Client: The target is a cyclase from Nitrospirota, possibly just one domain of it: MDMPTYMLMRLKVRDFFTWKKIYDTQLMKRIEVGLIEKYLFQGTDDTTEVTILYQAKDLARARAFSASPELRERMEKAGVVKGPEIYFLNSYSEAVAMASGF

The starting binder is a nanobody: QVQLVESGGGLVQAGGSLRLSCAASGYTSSLRIMGWFRQAPGKEREGVAAMLLGSDIPLYADSVKGRFTISRDKGKNTVYLQMDSLKPEDTATYYCAASRTLNYDENNLHWGQGTQVTVSS

Predicted complex (target, then binder):
């Protein structure tokens, strides 16, 4: 029984739509490394502040991807001007539900 | 509800080519992505190629880049996978998949029945 694992990513972009087009082209890479986008947020006061919550199906692959030069190059080309800040998280509430067996 | 029907699988020698088709029917107007996964016996299912339907942008797994081409018929809800320079390692059941969101969550995909591709050495 696998613990629910997530990756939270925070970044600031020069232009949201330019970044989003490039972000969308990375879909197959996200699948390969087991990252499933659950939410993509924009700041309520600043839509260039972007926060993404992924489910991480394979923590080891997600960690390697987050540290890769490939990711850094893509972020720079996409116009990321701050970040990414990346946090690997366990879901306490899902872990409790799975442990109850119901 | 949407139905996906694959065709075009078969047996081919290494170096050969095959073309897979996937026709979507039913409620197709909200589909955002169509693509292909594959699964060999004893291995986990893996993504092969996807088409972003709003922008017609093709995407590929690194293992097939340069050898496989995904395309679609603009007038139909049909995507194709042209597979060239086939290797024995490409042997798998190929599944068409479709998503109504850009996050391509496996738990929310619509799946075809699969078509077998076998590449002999």

Where do they meet?

Consultant: On the target's helical residues from Lys20 to Glu32, strand residues Ile36 to Lys38, and nearby Lys57 and Arg61. Numbering is sequential along each chain, with no antibody scheme. All structures and binding effects here are model predictions, not experimental measurements.

Client: Every substitution is in the binder, made on the best design so far, the incumbent. What does p.Glu106Gln in CDR3 do?

Consultant: It is predicted to diminish binding greatly. Glu106 forms a salt bridge with target Lys57, and with glutamine the complex has no reliable placement. The two side chains are similar in size, so the charge probably matters.

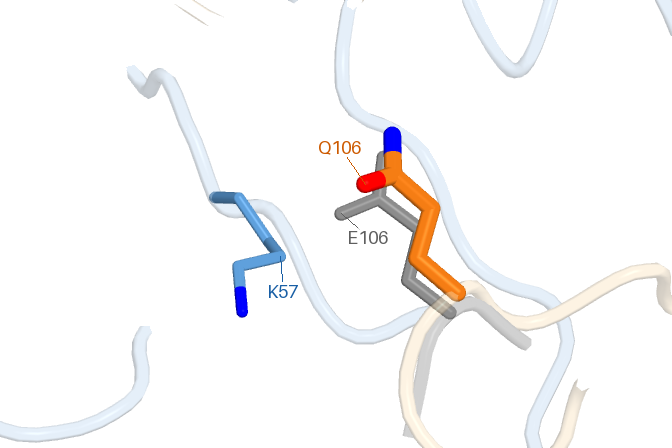
Close-up of p.Glu106Gln and target Lys57, with the old side chain gray, the new one orange and the target blue. Each close-up shows one of several predicted models, with close polar atoms joined by dashes; some don't hold up in repeat predictions, and the text doesn't count them.

Client: And p.Ala50Arg in CDR2?

Consultant: That design is far inferior by the score. Ala50 only grazes target Leu27 and Met28. A long, charged arginine may not fit beside these hydrophobic residues, and the binding mode becomes uncertain.

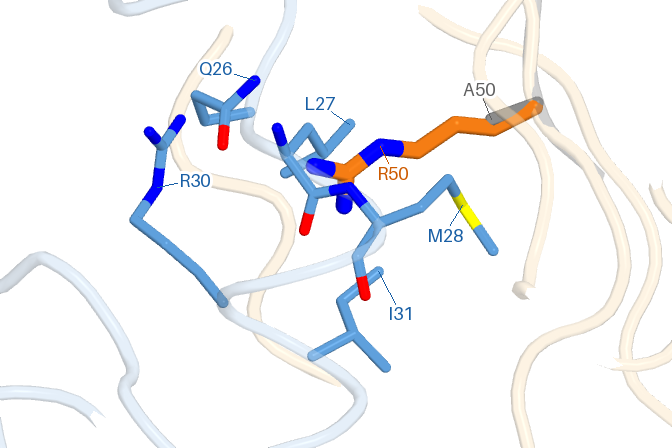
p.Ala50Arg overlaid on the incumbent's pose, near target Leu27, Met28 and Ile31.

Client: What about p.Asn103Tyr in CDR3?

Consultant: Predicted binding drops sharply. Asn103 rests against target Glu37 and hydrogen-bonds to its backbone. Tyrosine gives no dependable pose, perhaps because a bulky ring cannot replace that short polar link.

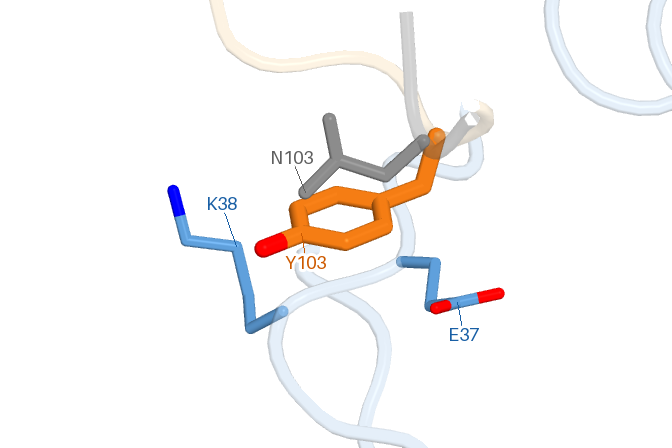
p.Asn103Tyr overlaid on the incumbent's pose, with target Glu37 and Lys38.

Client: How does p.Leu59Phe in CDR2 fare?

Consultant: By the score, it is much inferior. Leu59 nestles against target Thr25, Leu27 and Met28. Phenylalanine is also hydrophobic, yet the model cannot place the complex with confidence, which points to size or shape.

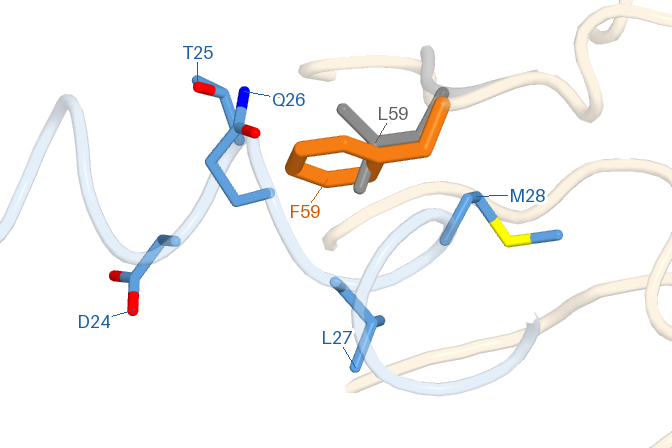
p.Leu59Phe overlaid on the incumbent's pose, beside target Thr25, Leu27 and Met28.

Client: Suppose p.Asn103Arg and p.Asp105Met come together in CDR3?

Consultant: The pair is predicted to diminish binding severely. Besides Asn103, it removes Asp105, which lies against target Ile36 and forms a salt bridge with Lys38. No convincing pose remains, and either substitution could be responsible.

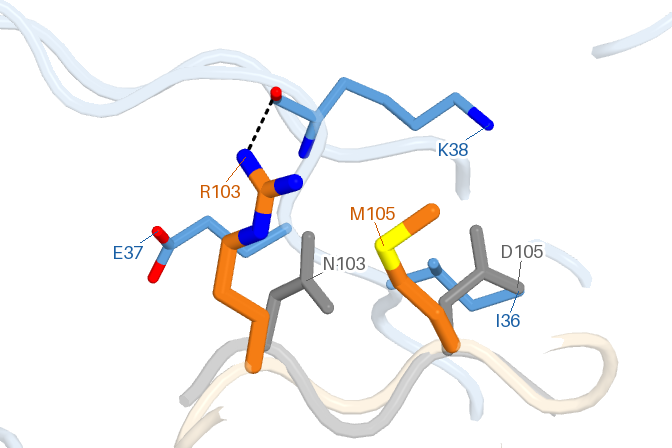
p.Asn103Arg and p.Asp105Met with target Ile36, Glu37 and Lys38.

Client: What happens with p.Leu59Tyr?

Consultant: This design is also far inferior by the score, with no settled pose. Both aromatic replacements fare badly, suggesting that leucine's place against the target helix is too tight for a ring.

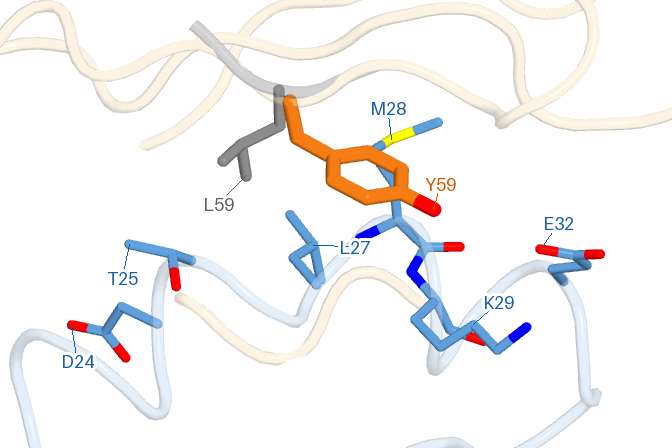
p.Leu59Tyr overlaid on the incumbent's pose, near target Thr25, Leu27 and Met28.

Client: And p.Asp105Ile?

Consultant: The prediction is a steep loss of binding. Isoleucine might suit target Ile36, but it cannot pair with Lys38, and the pose becomes unreliable. This single substitution shows that the model depends on Asp105, probably for its charge.

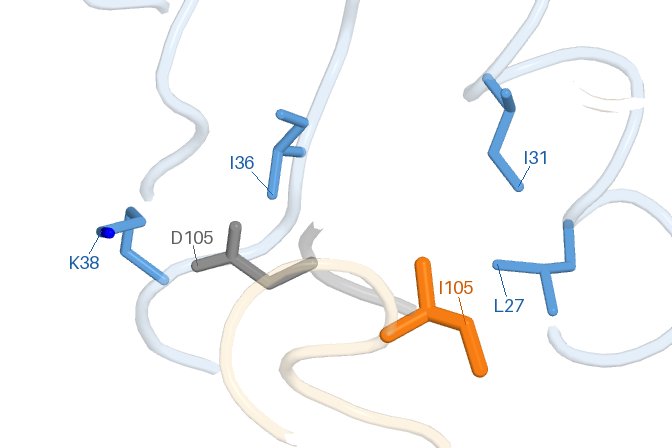
p.Asp105Ile among target Leu27, Ile31, Ile36 and Lys38.

Client: How about p.Ala50Trp with p.Asp105Glu?

Consultant: Together they are much inferior by the score, and their placement is uncertain. Tryptophan may crowd target Leu27 and Met28, while glutamate keeps the charge for Lys38 but reaches farther. Their effects cannot be separated, so glutamate alone remains untested.

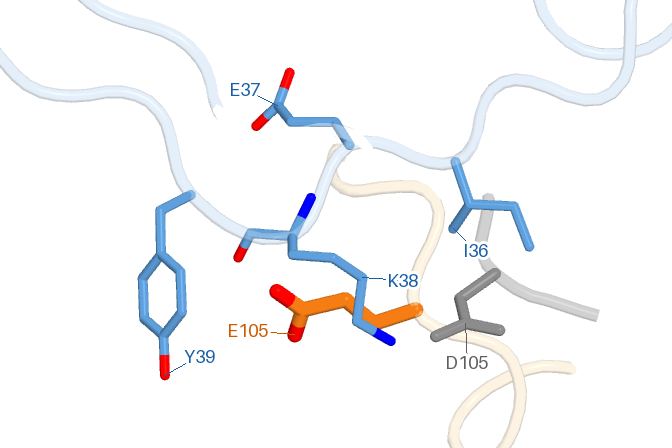
p.Asp105Glu overlaid on the incumbent's pose, with target Ile36, Glu37 and Lys38.

Client: What does p.Leu102Pro do in CDR3?

Consultant: It is predicted to boost binding, and this design becomes the incumbent. Leu102 only brushes target Lys20, Asp24 and Leu27, and proline makes no lasting contact, so contacts do not explain the gain. Proline restricts the backbone and may steady the loop carrying binder residues 103 to 106.

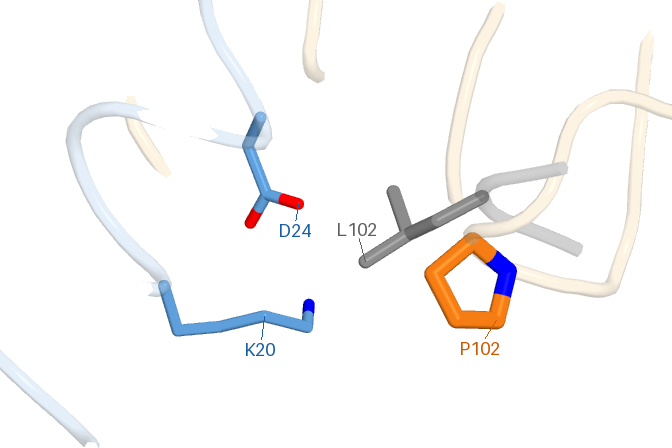
p.Leu102Pro near target Lys20 and Asp24.

Client: And p.Tyr104Phe, further along that loop?

Consultant: The result is inferior to the Pro102 incumbent by the score. Tyr104 lies against target Leu27 and Ile31, whereas phenylalanine keeps only Ile31. Binder Leu59 gains contact with target Met28, but binder Asn103 stops packing against Glu37. The hydroxyl may help seat the ring and its loop.

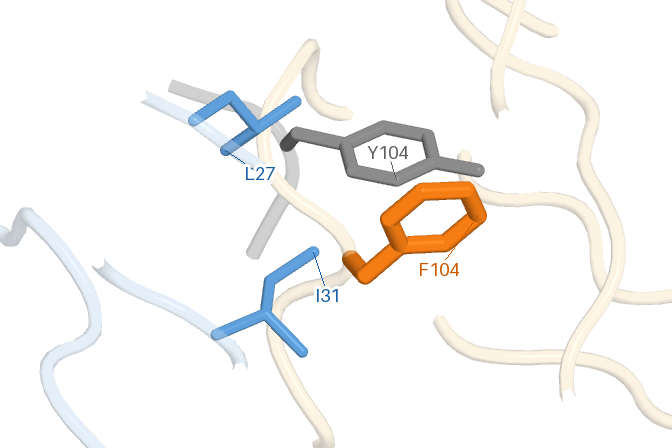
p.Tyr104Phe with target Leu27 and Ile31.

Client: What about p.Asn107Asp, also in CDR3?

Consultant: It is predicted to diminish binding. Asn107 just skims target Ile36 and Gln55, while aspartate gains a salt bridge with Lys57, so the contacts do not account for the loss. Possibly a third consecutive acid competes with binder Glu106 for that lysine.

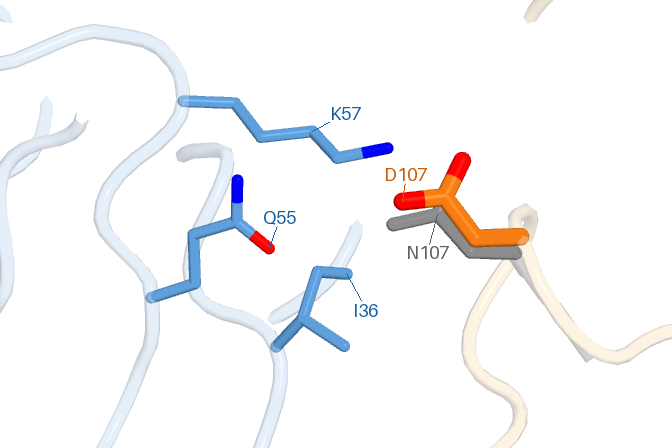
p.Asn107Asp with target Ile36, Gln55 and Lys57.

Client: And p.Asp105Leu combined with p.Asn107Asp?

Consultant: By the score, that design is far inferior, and it has no trustworthy pose. An acid at 107 does not make up for losing the partner of target Lys38. Since Asp107 alone costs less, Leu105 probably adds to the damage.

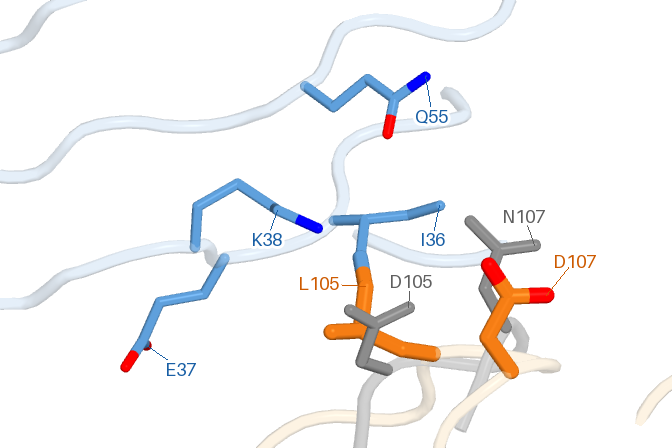
p.Asp105Leu and p.Asn107Asp near target Ile36, Glu37, Lys38 and Gln55.

Client: How does p.Ile33Val in CDR1 compare?

Consultant: It is about level by the score, so the incumbent stays. Valine, one carbon smaller, still sits against target Leu27. Binder Leu52 and Ile57 pick up target Thr25, and binder Leu59 picks up Met28, without a clear net benefit.

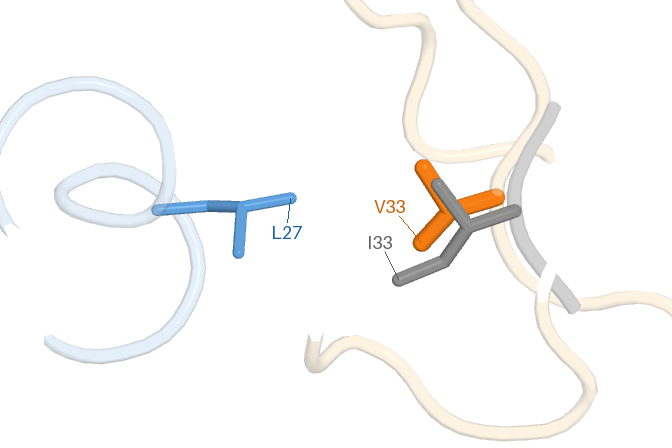
p.Ile33Val beside target Leu27.

Client: What comes of p.Asp105Gly?

Consultant: Binding is predicted to diminish greatly, and the pose is again in doubt. Glycine offers nothing to target Ile36 or Lys38 and may loosen the loop. With isoleucine faring as badly, excess bulk cannot be the whole story here.

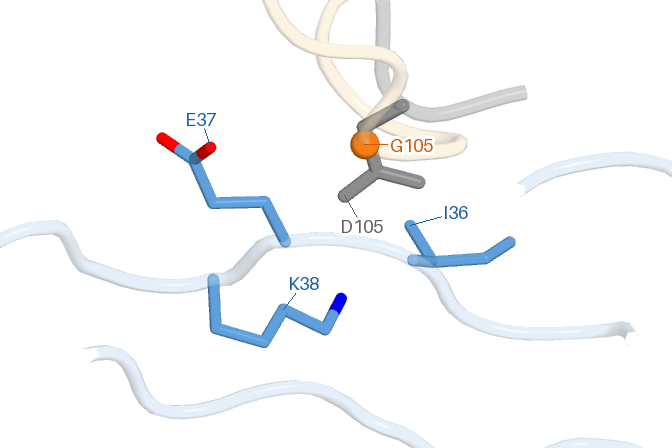
p.Asp105Gly with target Ile36, Glu37 and Lys38.

Client: And p.Ser30Arg in CDR1?

Consultant: This design is superior by the score and takes over as incumbent, carrying Pro102 along. Neither serine nor arginine makes stable contact with the target, so the interface offers no direct explanation.

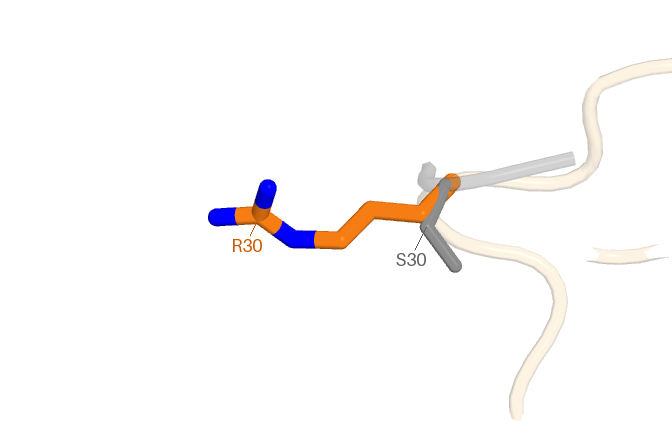
p.Ser30Arg, with no target residue close enough to be drawn.

Client: What about p.Ile33Val together with p.Leu109Asp in CDR3?

Consultant: The combination is predicted to boost binding and becomes the incumbent. Val33 now only grazes target Leu27, and position 109 has no stable target contact before or after. Binder Leu52 and Ile57 gain target Thr25, and Pro102 settles against target Asp24. Meanwhile, binder Leu59 loses Leu27, and Asn103 loses its bond to the Glu37 backbone. Valine alone is neutral on the earlier incumbent, which hints at Asp109 or a joint effect, but no design isolates Asp109.

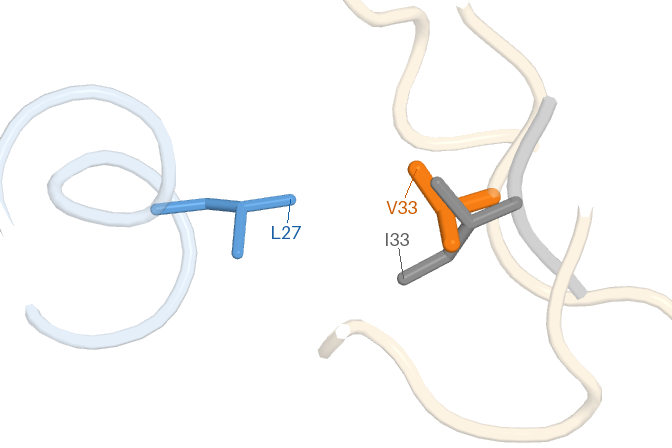
p.Ile33Val with target Leu27.

Client: Which design is best overall?

Consultant: That one, which is far superior to the start by the score and has a confidently predicted interface. It carries p.Ser30Arg, p.Ile33Val, p.Leu102Pro and p.Leu109Asp: QVQLVESGGGLVQAGGSLRLSCAASGYTSRLRVMGWFRQAPGKEREGVAAMLLGSDIPLYADSVKGRFTISRDKGKNTVYLQMDSLKPEDTATYYCAASRTPNYDENNDHWGQGTQVTVSS

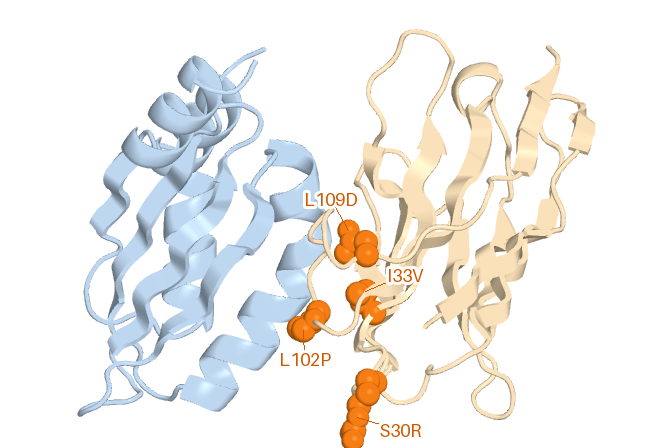
The whole final complex, with the target pale blue, the binder pale orange and side chains that differ from the start as orange spheres.

Client: So what does this target want from a binder?

Consultant: The predictions favor a CDR3 with aspartate at 105 for target Lys38 and glutamate at 106 for target Lys57. They favor compact, polar asparagine at 103, which in the best design hydrogen-bonds to target Arg30 and Glu37, and tyrosine at 104 over target Leu27 and Ile31.

Binder Leu52, Ile57, Leu59 and Pro102 supply nonpolar cover for target Asp24 and Thr25. From the framework, Phe37 meets target Ile31 and Glu44 pairs with Arg61. Binder Asp62 sits near the like-charged target Glu32, an untested possible drawback.

The predictions argue against neutralizing 105 or 106, adding an acid at 107, removing the hydroxyl at 104, or putting bulky side chains at 50, 59 or 103. They favor preserving those core residues, with the gains coming from substitutions at or beyond the edge of the interface.